# Side-chain swaps in a minibinder against a Chloroflexia oxidoreductase

A loop phenylalanine, next to an arginine and just ahead of a helix, marks this site on an NAD(P)H-dependent oxidoreductase from a Chloroflexia bacterium. All structures here are models, so every effect on binding is predicted, not measured.

Target: MVTVYRVAGIVGSLRAGSYNRALFRAAVSLLPERLQIVEAPILDVPLFNQDVEDAGDPPAVAGMRQAIESADGVLIFCPEYNAGIPGVLKNALDWASRAHDRQRVLSEKPVGIMGASDGRFGTMRSQLGMRALLSHLGMRMMPKPDVMIAQVETLVDDHGNLTDEKTRERIRDHLVAFHRWIDVFATAEPGKE

Starting 80-residue binder: SEQRQKDIKDLFLIAEAIYNVIEKYKGMPTFGNVVPFIEWALDFLEEEIEDVFDGDTDSEDYKELRELLEQLKQLLDDAN

The predicted pose of the binder on its target:
Amino acid sequence: MVTVYRVAGIVGSLRAGSYNRALFRAAVSLLPERLQIVEAPILDVPLFNQDVEDAGDPPAVAGMRQAIESADGVLIFCPEYNAGIPGVLKNALDWASRAHDRQRVLSEKPVGIMGASDGRFGTMRSQLGMRALLSHLGMRMMPKPDVMIAQVETLVDDHGNLTDEKTRERIRDHLVAFHRWIDVFATAEPGKE
Amino acid sequence: SEQRQKDIKDLFLIAEAIYNVIEKYKGMPTFGNVVPFIEWALDFLEEEIEDVFDGDTDSEDYKELRELLEQLKQLLDDAN
Repeated sequence: MVTVYRVAGIVGSLRAGSYNRALFRAAVSLLPERLQIVEAPILDVPLFNQDVEDAGDPPAVAGMRQAIESADGVLIFCPEYNAGIPGVLKNALDWASRAHDRQRVLSEKPVGIMGASDGRFGTMRSQLGMRALLSHLGMRMMPKPDVMIAQVETLVDDHGNLTDEKTRERIRDHLVAFHRWIDVFATAEPGKE
Repeated sequence: SEQRQKDIKDLFLIAEAIYNVIEKYKGMPTFGNVVPFIEWALDFLEEEIEDVFDGDTDSEDYKELRELLEQLKQLLDDAN
């Protein structure tokens, strides 16, 4: 009876050793039975350029948009650079927000956000900007519980894995809540069974 | 301490970020969708002000941040 939902995961850092990559790995390891995450990679998404768009979406853009379109929800793993939205995430969203042949892959899509940083406020400022932007784009932004992991360098092991149990419990609780969040919209819309 | 001064500076930057989000989205048809996340940020700022100062309410920075918090709440009310 309980539906398994597929989620597109977007990691907002390109470097392999990032704390938000570690956060993504932790989320994958803590998935509830009825939630699956597949990464929608953004590494090869070029800077948005309407001349490029007019010539046809680059493969990385088409792949990212398809991953979002086919997903029941999106989870964003959001670093904080310069107190704001990471440029790579903003760029990916600029591409994803385009209405190709009147298709809008973001509109009404459930979305959740987590972030980790070495600062005291755990990506709060970037998440504020992102939550506002995603809501403006018409996504169904899950308001709580939030995951803003502060001083993350103290919570990883020598292999860069997030091993702090209290932090892992927060991630698990967020994932459980996100499954329920998706389910609210999936079961409330007639003809989307 | 140096850490406390860094934290205080970051609190002012959070307040500035809230102001900028209100100004950016006010008047847009989607503003109502953004309001709950502005409120979330105001609650976060208030909680962190109390945490960072830990009862030191005589500090000029505390008084300034509290005043700024109330001004942001009013700005949101006026925009909403």

The binder's first two helices and their connecting loop cover the target from R120 and F121, past M124 and L128, to H136. Each mutant is built on and compared with the working design, the best so far. Swaps are always in the binder.

## Mutant 1: M28F, A41G, F44W

Loop residue M28 grazes the target's H136. On helix 2, A41 rests on target L128, and F44 on F121, M124 and M148. Predicted affinity increases greatly, and this becomes the working design. F28 packs against H136, W44 covers F121 and M124, and binder I18 reaches L128. Larger rings may cover more surface while glycine lets the helices settle closer.

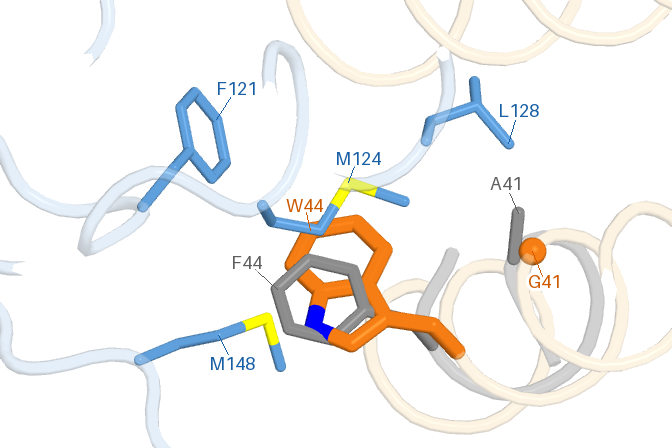
F44W and A41G by target F121, M124, L128 and M148, with old side chains gray, new ones orange and target residues blue. Throughout, dashed lines are the polar contacts of just the one model drawn; only those that persist from model to model count as bonds in the text.

## Mutant 2: D10N, I18V, G41K

On helix 1, D10 touches target F121 and I18 touches L128, while G41 skims M124 and L128. The mutant comes out far behind in the prediction. No reliable pose emerges, though a charged lysine plausibly fits poorly against those hydrophobic residues.

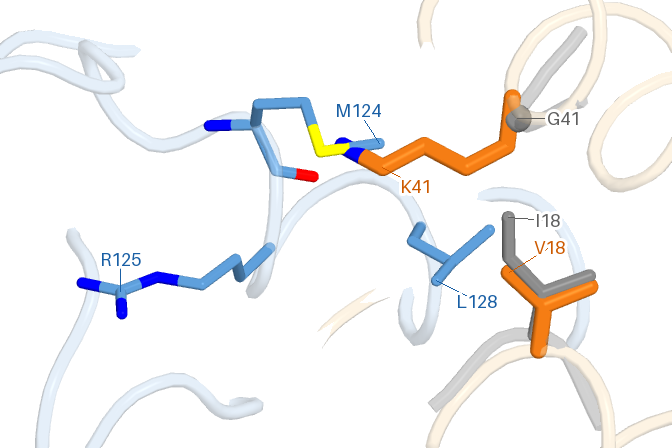
G41K and I18V, laid onto the earlier pose, near target M124, R125 and L128.

## Mutant 3: N33Q, E48W

N33 lies against target S135, and E48 forms a salt bridge with R120. Computed binding goes down sharply. Q33 hardly reaches S135, and W48 trades the bridge for packing on F121. Either change could be responsible.

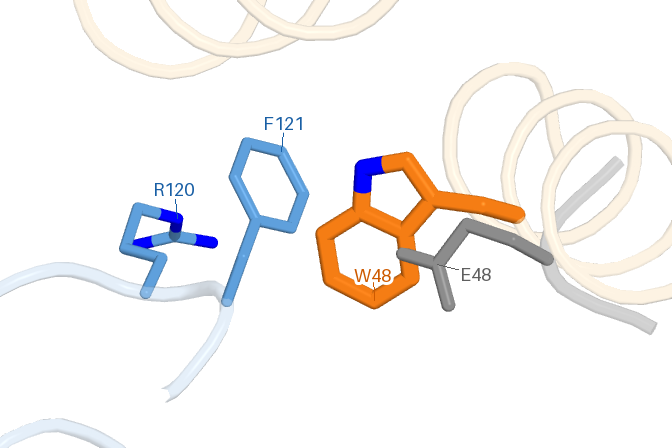
E48W beside target R120 and F121.

## Mutant 4: D10F, I14V, Y25F

D10 and I14 both meet target F121, I14 also meets R125, and Y25 lies on A132 and H136. This mutant ranks far worse. Its placement is too uncertain for contacts to explain why.

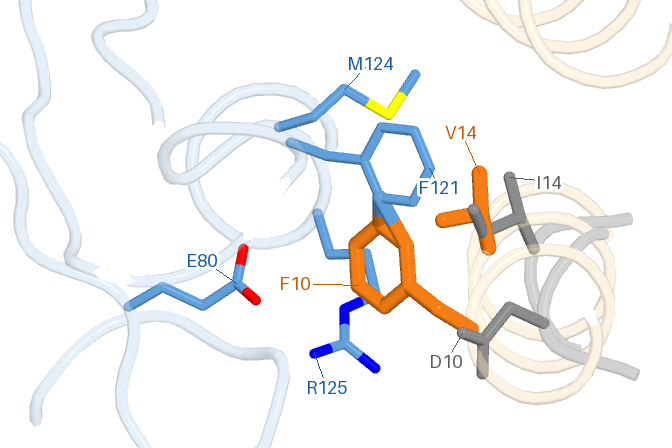
I14V and D10F near target E80, F121, M124 and R125.

## Mutant 5: F28M, W44F

These reversions replace the rings on target H136 (F28) and on F121 and M124 (W44), leaving G41. The modelled interface deteriorates. F44 regains M148, but M28 only brushes H136. Glycine alone therefore seems insufficient for the first mutant's gain, and at least one ring contributes.

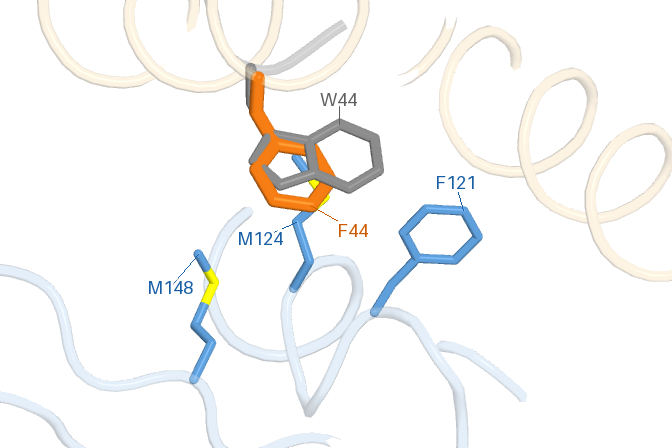
W44F against target F121, M124 and M148.

## Mutant 6: A17S, Y25I, F37Y

A17 grazes target L128, Y25 covers A132 and H136, and F37 sits among R131, S135, M141 and P143. Predicted affinity decreases steeply. With no dependable pose, the cause stays open.

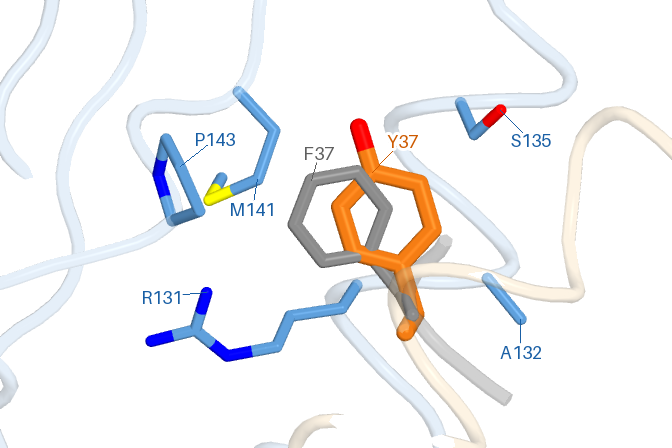
F37Y near target R131, A132, S135, M141 and P143.

## Mutant 7: F37Y, E48M

F37, packed between target R131 and P143, now changes alongside E48, the partner of R120. The pair ranks much worse. Y37 keeps the packing and hydrogen-bonds to the M141 backbone, while M48 abandons the salt bridge for F121. The new bond may not repay burying a hydroxyl or losing the charge pair.

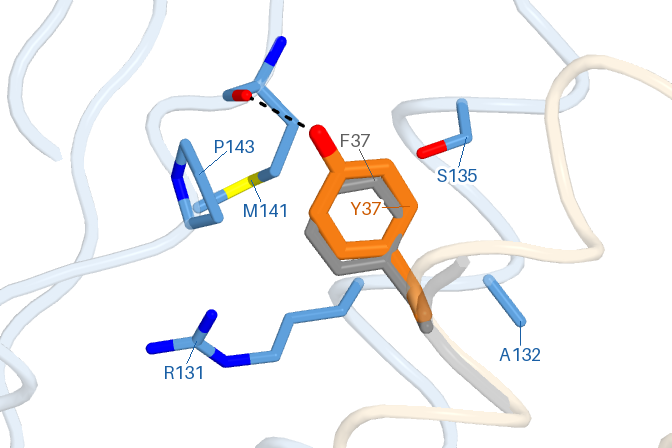
F37Y among target R131, S135, M141 and P143.

## Mutant 8: F28Q, G41F

F28 rests on target H136, and G41 lies just within reach of M124 and L128. Computed binding goes down a long way. Q28 hydrogen-bonds to H136 and F41 packs on M124, L128 and M148. However, binder T30 loses its hydrogen bond to H136, and N33 and V34 leave S135. Bulk at 41 may lever the helix out of position.

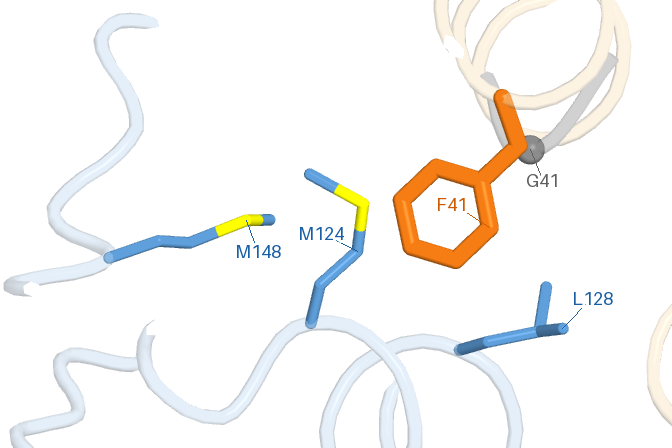
G41F facing target M124, L128 and M148.

## Mutant 9: I14T, I18Y

I14 contacts target F121 and R125, and I18 contacts L128. The modelled interface deteriorates markedly. Both replacements keep those partners, yet T30 again loses its hydrogen bond, and N33 and V34 slip off S135. A smaller polar residue and a bulkier ring may together reseat helix 1.

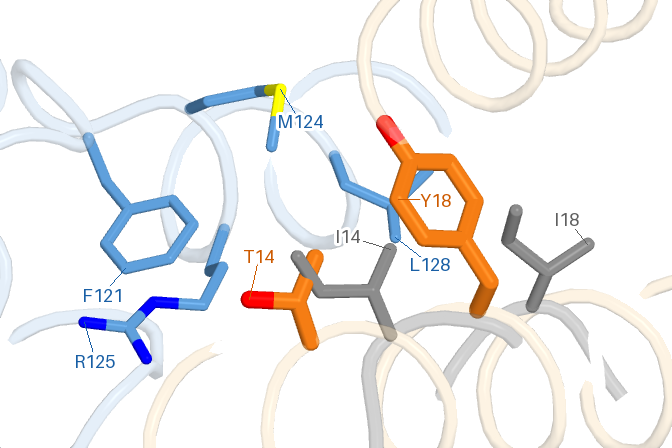
I14T and I18Y by target F121, M124, R125 and L128.

## Mutant 10: F28L, E48R

F28 packs against target H136, and E48 pairs with R120. The prediction is essentially unchanged, so the working design stays. L28 scarcely meets H136 and R48 lies on F121, while binder Q3 and D7 pick up R120, perhaps compensating. Neither the ring at 28 nor the bridge at 48 appears indispensable.

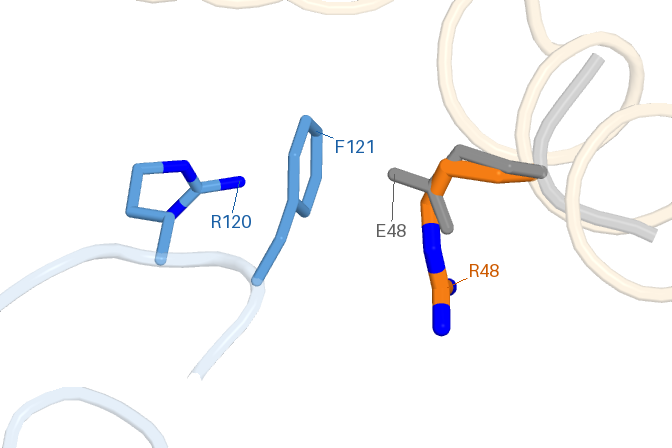
E48R beside target R120 and F121.

## Mutant 11: F37Q, E60D

F37 touches target R131, S135, M141 and P143, whereas E60, on helix 3, has no lasting target contact. The mutant comes out ahead in the prediction and becomes the working design. Q37 hydrogen-bonds to R131 and S135 and packs on R131, A132 and M141. An amide probably suits this partly polar patch, although D60, still out of contact, is not tested separately.

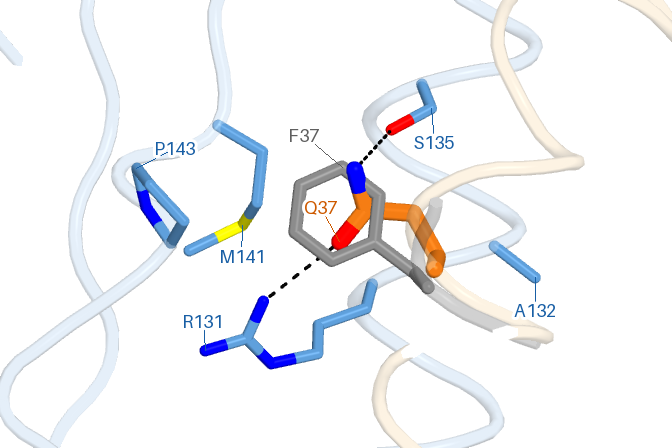
F37Q among target R131, A132, S135, M141 and P143.

## Mutant 12: I14W, F28I

I14 spans target F121, M124 and R125, and F28 covers H136. Predicted affinity decreases. Neither W14 nor binder W44 now packs on F121, and I28 only skims H136. Since L28 was tolerated in mutant 10, uncovering F121 is the likelier cost.

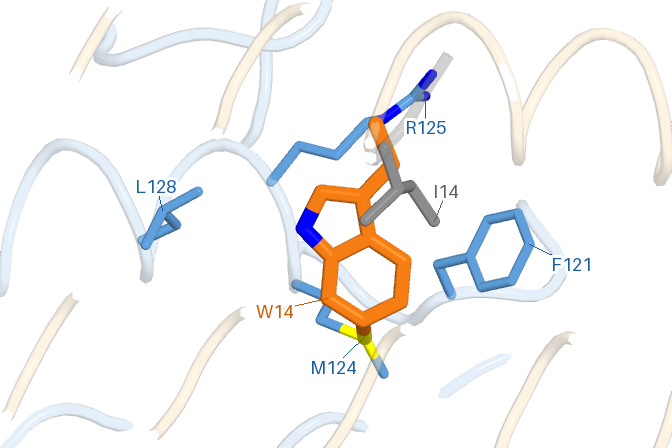
I14W near target F121, M124, R125 and L128.

## Mutant 13: A17G, F28S, Q37L

A17 brushes target L128, F28 meets H136, and Q37 hydrogen-bonds to R131 and S135. The result ranks far worse. S28 has no stable contact, and L37 gives up both hydrogen bonds and M141. Those losses probably matter, and G17 may also loosen helix 1.

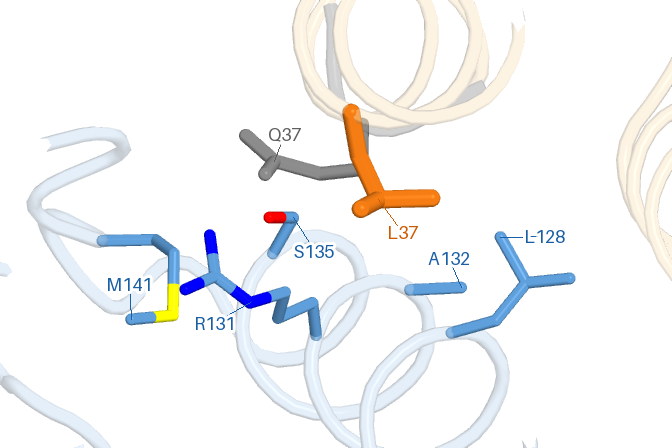
Q37L by target L128, R131, A132, S135 and M141.

## Mutant 14: D10I, A17V, T30Y

D10 touches target F121, A17 grazes L128, and T30 hydrogen-bonds to H136. Computed binding goes down heavily. Y30 loses that bond, while binder I14 leaves F121 and V21 leaves L128. The larger side chains may disturb the fit at both ends.

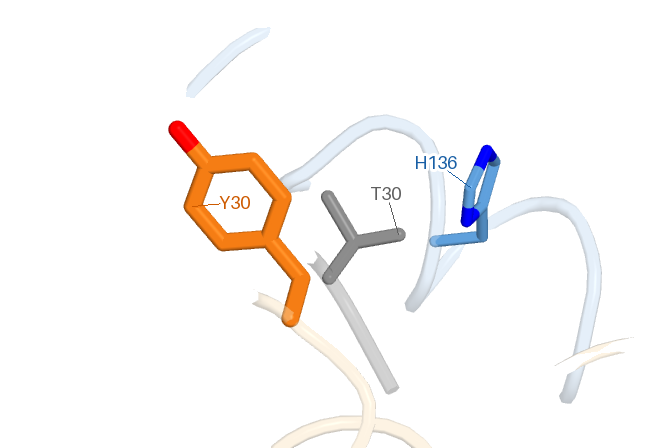
T30Y beside target H136.

## Mutant 15: D10E, A17D

D10 lies on target F121, and A17 makes only slight contact with L128. The modelled interface improves, and both swaps are kept. D17 forms a salt bridge with R125, and binder D7 and L11 gain F121. E10 stays on F121 but nears the like-charged target E80, so the new bridge is the more plausible benefit.

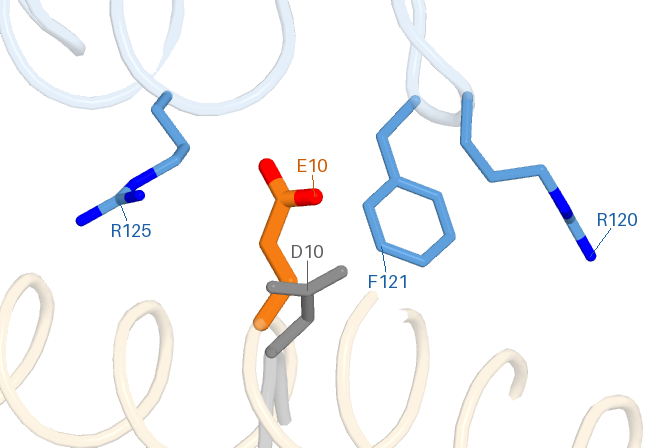
D10E near target R120, F121 and R125.

## What the predictions favor

Mutant 15 is the best overall and ranks far better than the start, with a confidently modelled interface. It carries D10E, A17D, M28F, F37Q, A41G, F44W and E60D.

Final design: SEQRQKDIKELFLIAEDIYNVIEKYKGFPTFGNVVPQIEWGLDWLEEEIEDVFDGDTDSDDYKELRELLEQLKQLLDDAN

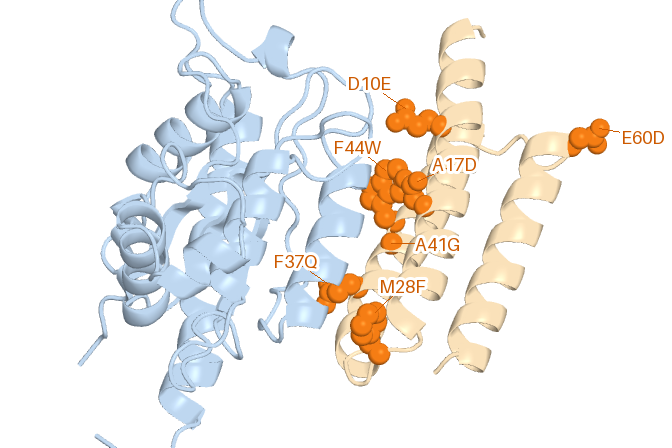
The final complex, with the target pale blue, the binder pale orange and the changed side chains as orange spheres.

Because swaps come in groups, individual preferences remain inferences. The predictions favor hydrophobic cover for target F121, M124 and L128, supplied by binder I14, V21, W40 and W44, with a tiny residue at 41. Around this core they favor acids at binder positions 7, 48 and 51 for R120 and at 17 for R125, though 48 can tolerate arginine.

Farther along, binder Q37 offers hydrogen bonds to target R131 and S135, and W40 offers one to D146. Target H136 takes packing from Y25 and F28 and a hydrogen bond from T30.

The models argue against large residues at binder position 41, replacing I14 or T30, and hydrophobic substitutes at 10 or 48. An added contact tends not to help when existing ones slip elsewhere.